# Side-chain changes in a nanobody against a Cannabaceae cysteine proteinase inhibitor

Target, a cysteine proteinase inhibitor from Cannabaceae: MEEVGILREVEGFENDPMIEELGRFAIDEHNKKENVNNGGSVLELVKIAYANQQEVVSGMMYYMQLHALDTDQGITFLYVSPVLVKSQDNSKEAQSLVLLRVLKDDD

Starting nanobody (VHH): QVQLVESGGGMVQPGGSLRLSCAASGFTIIDYYMSWVRRAPGKGPEWVSYILKGYNFAIYADSVKGRFTISRDNAKNTLYLQMNSLKPEDTALYYCARVDTTGGKLSYYWGQGTQVTVSS

The predicted pose of the binder on its target:
Amino acid sequence: MEEVGILREVEGFENDPMIEELGRFAIDEHNKKENVNNGGSVLELVKIAYANQQEVVSGMMYYMQLHALDTDQGITFLYVSPVLVKSQDNSKEAQSLVLLRVLKDDD
Amino acid sequence: QVQLVESGGGMVQPGGSLRLSCAASGFTIIDYYMSWVRRAPGKGPEWVSYILKGYNFAIYADSVKGRFTISRDNAKNTLYLQMNSLKPEDTALYYCARVDTTGGKLSYYWGQGTQVTVSS
């Protein structure tokens, strides 16, 4: 990814249907990959906690901070979800989710 | 052997600045997601910042956005946290962490921490 612009907050991300769609897409792509490779657990999107965007040579990169429930473990984790929306055709390419930490009431 | 050594902590007045360093050995920091975490007295760990692979990809806790900047010097294999406009609530033991994942399981390598104290 070659950066063109600066990293900026997506204004109004909490209520932005496009951000919700990108977050859902990223979770769905993760679930497809984990089922094929690992027999791994399905993640459920709990919340999009934050979103940034950055212009890159190939389009717009979105970095979403997702709360997602790992349904096998019963644990909600914080992930970063990079999704590229390509300027050429507006197609979406989800990068691997980056697992950052456990989200627990008392952890 | 993987080792992380934090330094640069100290006492500072509110509004002051400090720069924390984390010297890494046994691995190359550019190959990993790295983080700063802090523990205030009587509190659990609070994730302060993450640096993702690639240039200019950094994430901050809301409590430090606009005041703290995470960076790394790949030639020195060192992670930094520039802390500006420090507040008393920033008082904590600050740790550098390497974030490892395997099959959706998190693990971390931690340093021993460096103390930051913000008081009048």

The site lies mainly on the target's strands, where Y63, F77, V80, V98, L99 and L100 offer aromatic and aliphatic surface alongside polar residues such as R101. The binder meets it with all three CDR loops and framework residue W47. Numbering is sequential along each chain and follows no antibody scheme. All structures and binding outcomes here come from computation, and none has been measured.

## Y50Q

Binder Y50, in CDR2, rests against target L100. With glutamine there, predicted binding is weaker than for the starting design. The variant cannot be placed reliably on the target, so a need for the ring's broad surface is only an inference.

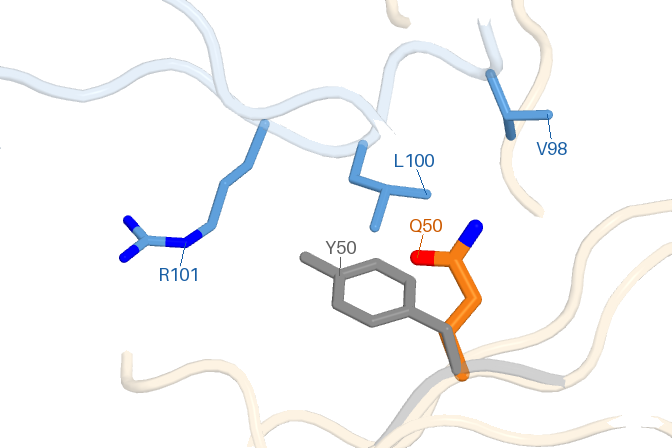
Y50Q laid onto the earlier design's pose, with the old side chain in gray, the new one in orange and target V98, L100 and R101 in blue. These views use one predicted model apiece and draw its polar contacts as dashes; some don't hold up in repeat predictions, and the text doesn't count them.

## F57A

Alanine replaces binder F57, a CDR2 residue that lies against target Y63. The variant comes out behind in the prediction, and the starting design stays. No dependable pose emerges, but a methyl group probably leaves the ring's space unfilled.

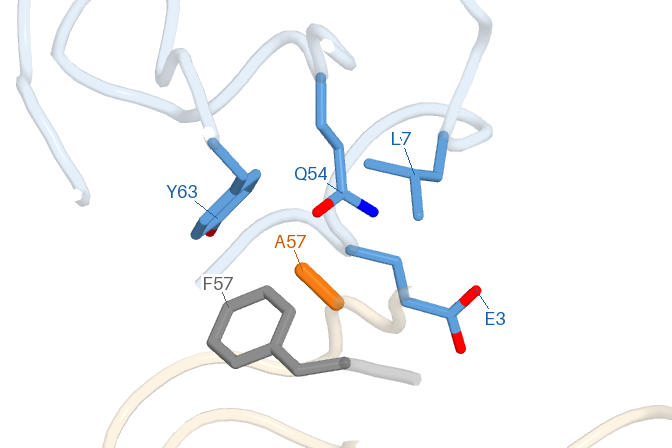
F57A with target E3, L7, Q54 and Y63.

## F57Y

This change adds a hydroxyl to the same ring beside target Y63. The modelled interaction gets stronger, making this the best design so far. Y57 contacts target L7, N52, Y63 and V80 and hydrogen-bonds to N52 and Q65. Tyrosine likely suits this mixed patch because its ring covers nonpolar surface while its hydroxyl reaches the amides.

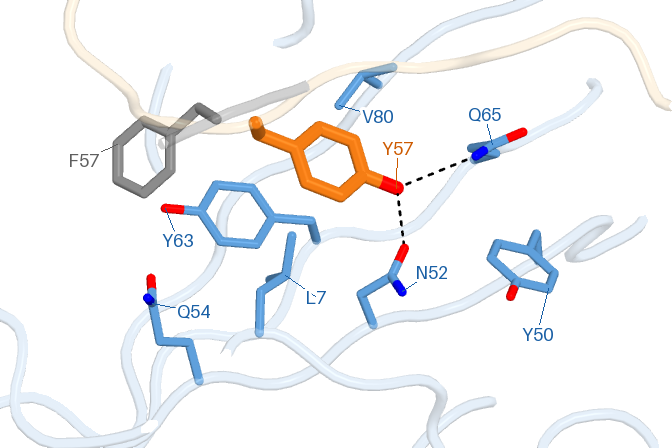
F57Y among target L7, N52, Y63, Q65 and V80.

## Y33H+Y55F

Binder Y33, in CDR1, touches target V98, while binder Y55, in CDR2, sits against target Y63, P82 and Q95. The variant is expected to be a much stronger binder, and both changes are carried forward. H33 and F55 keep the same partners, so the contacts do not explain the gain, and neither change can be credited alone.

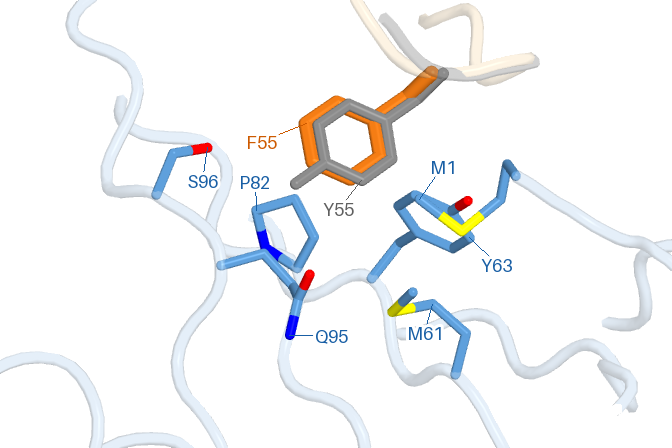
Y55F beside target M61, Y63, P82 and Q95.

## L106P

In CDR3, binder L106 covers target F77, L99, L100 and R101. Proline comes out ahead in the prediction and joins the best design so far. It keeps those partners and adds target V102. Binder V99 now meets target L100, and target Q73 gains a contact with binder K105 and a hydrogen bond from the backbone of binder G104. Binder T101 largely withdraws from target L99. Proline restricts the backbone and may favor a loop shape that fits this surface.

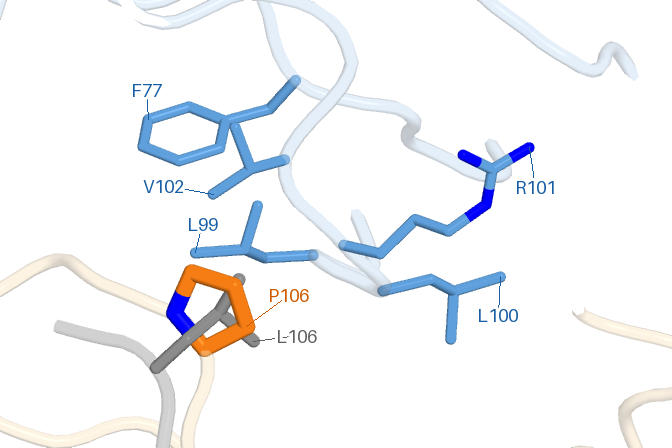
L106P against target F77 and L99 through V102.

## Y108F

Binder Y108, in CDR3, hydrogen-bonds to the backbone of target L100. With phenylalanine, predicted binding is much weaker, and tyrosine stays. F108 has no stable contact, binder Y50 loses target R101, and binder V99 loses target L100. New contacts from binder F55 and I59 do not compensate. Since only a hydroxyl is removed, its bond probably anchors the surrounding interface.

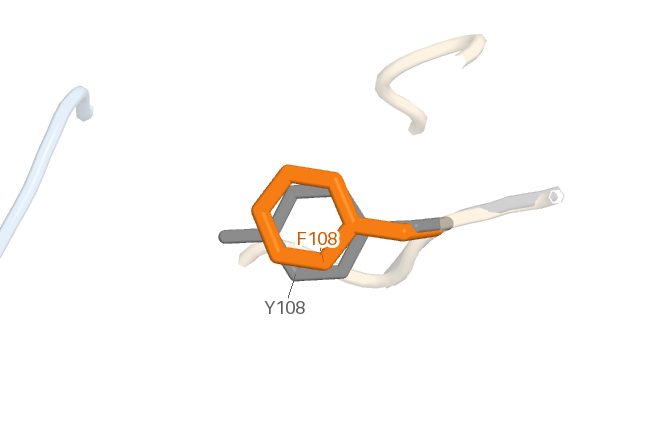
Y108F with the old binder laid onto the new pose and no target residue near enough to draw.

## D100E

Binder D100, in CDR3, has no consistent partner on the target. Lengthening it to glutamate leaves predicted binding about the same, and the change is not kept. E100 also lacks a stable contact, which likely explains why the swap matters little.

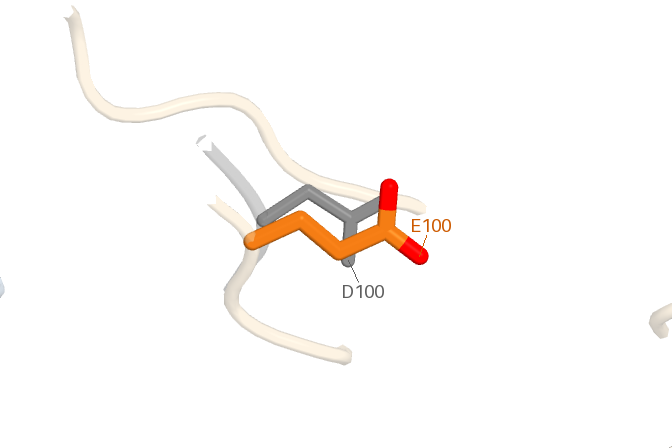
D100E, with no target residue close enough to show.

## Y50E+K105D

In the best design so far, binder Y50 contacts target L78, L100 and R101 and hydrogen-bonds to R101, while binder K105 touches target Q73. The variant falls far behind in the prediction and is dropped. E50 only grazes target L100, D105 brushes target F77 and V102, and binder G104 loses its bond to Q73. Glutamate forms no salt bridge with R101. Lost aromatic packing would fit Y50Q too, although K105D may contribute.

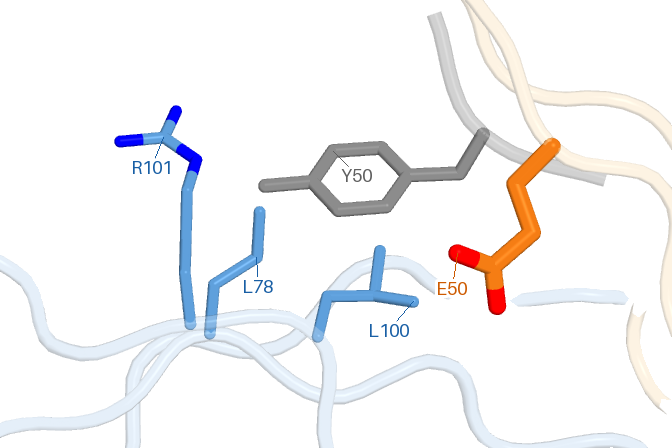
Y50E with target L78, L100 and R101.

## F55M+Y57W

Binder F55 lies against target Y63, P82 and Q95, and binder Y57 combines ring packing with bonds to target N52 and Q65. The modelled interaction gets much weaker, so neither change is kept. M55 retains only Y63. W57 still touches target L7, Y63 and V80 but loses the hydrogen bonds. A new bond from binder K65 to target Y50 is not enough. Reduced packing at 55, lost polar contacts at 57, or both could be responsible.

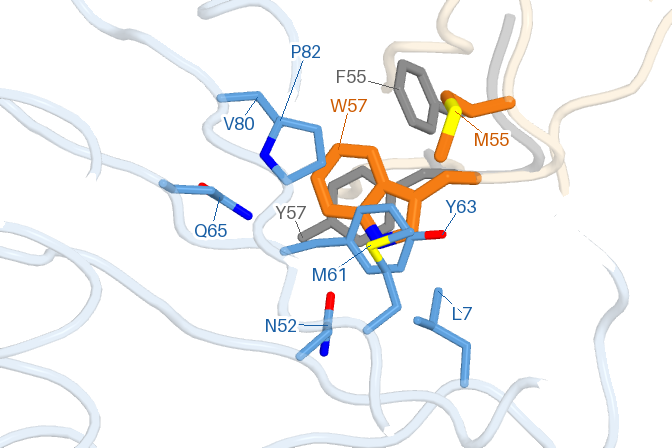
F55M+Y57W among target L7, N52, Y63, Q65, V80 and P82.

## G104S+Y108E

Binder G104 bonds through its backbone to target Q73, and binder Y108 bonds to the backbone of target L100. This variant is expected to be a far weaker binder and is set aside. Both bonds disappear: S104 merely skims target L99, and E108 finds no lasting partner. Given Y108F, losing the tyrosine could suffice, so serine's own effect is unknown.

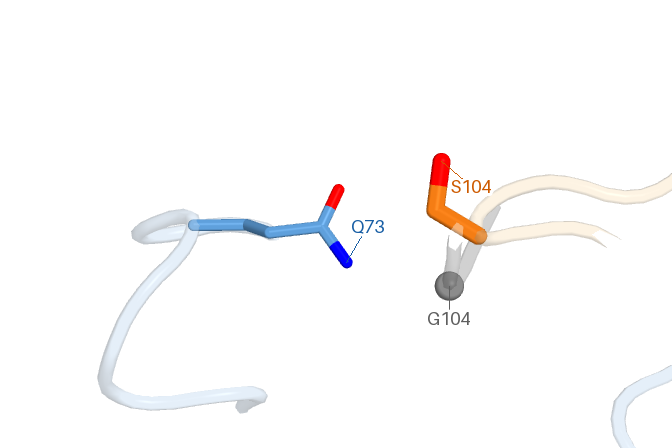
G104S near target Q73.

## G104Q+P106F

These changes replace the glycine bonded to target Q73 and the proline covering target F77 and L99 through V102. Predicted binding is much weaker, and the pair is discarded. Q104 makes only glancing contacts, while F106 loses F77 and L100. Hydrogen bonds from binder Y50 to target R101 and binder N56 to target E3 also vanish. An altered CDR3 shape is plausible, but the two changes are not separated.

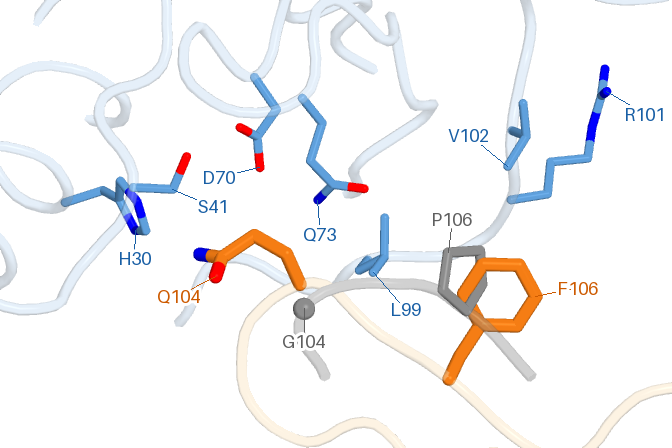
G104Q+P106F with target H30, S41, D70, Q73, L99, R101 and V102.

## G104R

Here binder G104, the backbone partner of target Q73, changes alone. The prediction is essentially level, so glycine stays. R104 keeps that bond, touches target S41 and forms salt bridges with target D70 and D72, while binder P106 loses target V102. The cost of desolvating and ordering arginine may cancel the benefit of pairing charges.

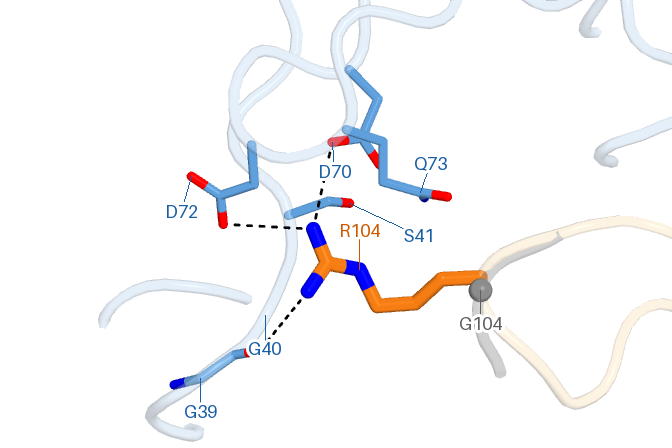
G104R beside target S41, D70, D72 and Q73.

## V99D

Binder V99, in CDR3, makes a nonpolar contact with target L100. Aspartate makes the modelled interaction much weaker and is not retained. The pose shifts, leaving D99 in faint contact with target V98 and L99. Binder Y50 loses target R101, and binder G104 loses its bond to target Q73. A charge is probably costly against this hydrophobic stretch.

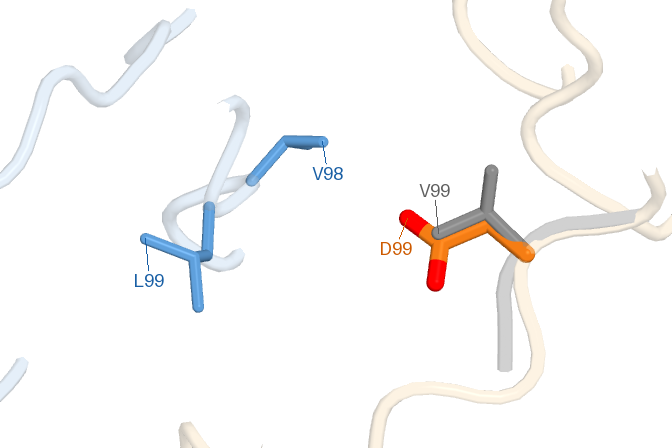
V99D near target V98 and L99, with the old binder laid onto the new pose.

## T101L

Binder T101, in CDR3, only brushes target L99. Leucine comes out far behind in the prediction and is dropped. L101 scarcely reaches target V98 and L99, and the binder moves, separating its Y50 from target R101 and its V99 from target L100. Threonine may matter more for loop shape than for direct contact.

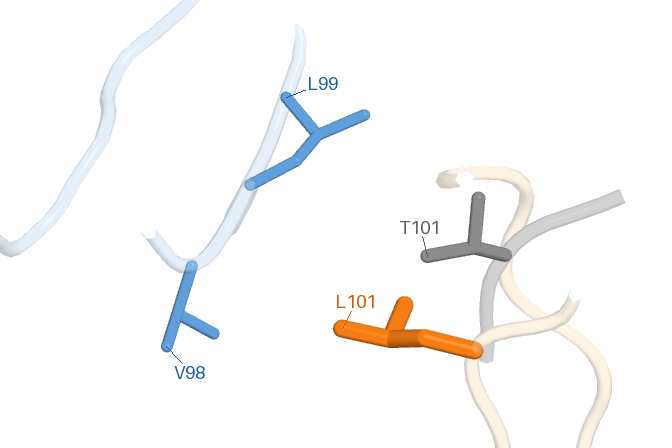
T101L with target V98 and L99.

## T101Q

The same threonine, at the edge of target L99, becomes glutamine. Predicted binding is again much weaker, and T101 stays. Q101 contacts target V98 and L99 and bonds to the L99 backbone, but the pose shifts, with binder Y50 losing target R101 and binder I59 losing target Q65. Together with T101L, this suggests that longer side chains disturb the fit regardless of polarity.

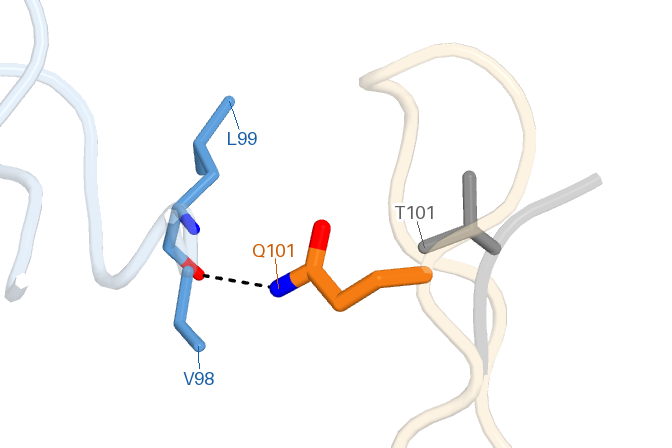
T101Q beside target V98 and L99, with the old binder laid onto the new pose.

## Y57M

Binder Y57 contacts target L7, N52, Y63 and V80 and bonds to N52 and Q65. The methionine variant is expected to be a weaker binder and is not adopted. M57 keeps only L7 and Y63. In line with the other substitutions here, the patch appears to favor a ring and a hydroxyl together.

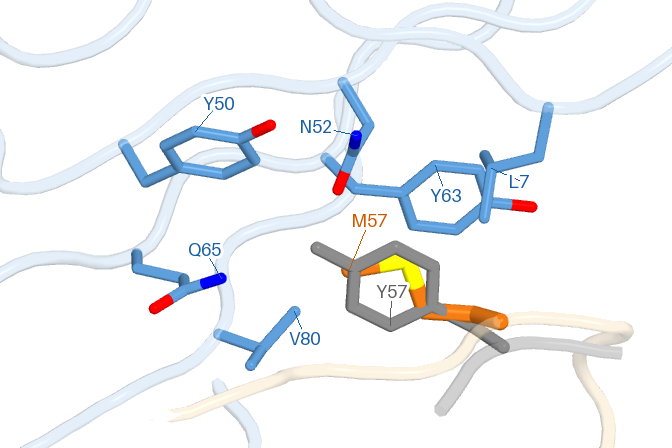
Y57M among target L7, N52, Y63, Q65 and V80.

## V99W

Tryptophan replaces binder V99 against target L100. The modelled interaction gets far weaker, and valine stays. W99 contacts target L99 and L100 and bonds to the L99 backbone, yet binder Y50 loses target R101 and binder I59 loses target Q65. The bulky ring probably gains local contact at the expense of the wider fit.

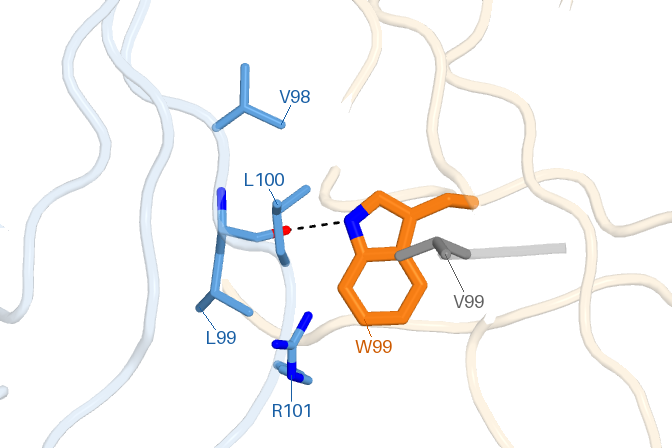
V99W against target V98 through R101.

## Y33H+Y55F+F57Y+L106P

The best design overall carries these four changes, and its predicted binding is much stronger than that of the starting nanobody. Its interface is modelled with confidence.

Final sequence: QVQLVESGGGMVQPGGSLRLSCAASGFTIIDYHMSWVRRAPGKGPEWVSYILKGFNYAIYADSVKGRFTISRDNAKNTLYLQMNSLKPEDTALYYCARVDTTGGKPSYYWGQGTQVTVSS

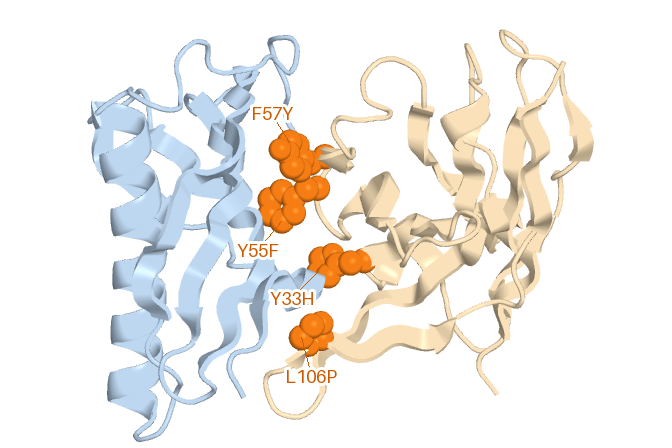
The final complex, with the target in pale blue, the binder in pale orange and side chains that differ from the start as orange spheres.

## What the target wants from a binder

In CDR2, the predictions favor aromatic residues: tyrosine at 50 against target L78, L100 and R101, and tyrosine at 57 to cover target Y63 and V80 while bonding to N52 and Q65. Binder F55, over target Y63 and P82, and binder H33, on target V98, are favored as a pair.

In CDR3, they favor compact, nonpolar V99, small T101, proline at 106, and a tyrosine at 108 that reaches the backbone of target L100. Binder position 100 tolerates glutamate and 104 tolerates arginine, neither with a predicted gain.

The predictions disfavor replacing the tyrosines at 50, 57 or 108, adding an acid or a bulky ring at 99, and lengthening 101. New local contacts are not enough by themselves: every variant that falls far behind in the prediction loses some or all of the interaction between binder Y50 and target R101.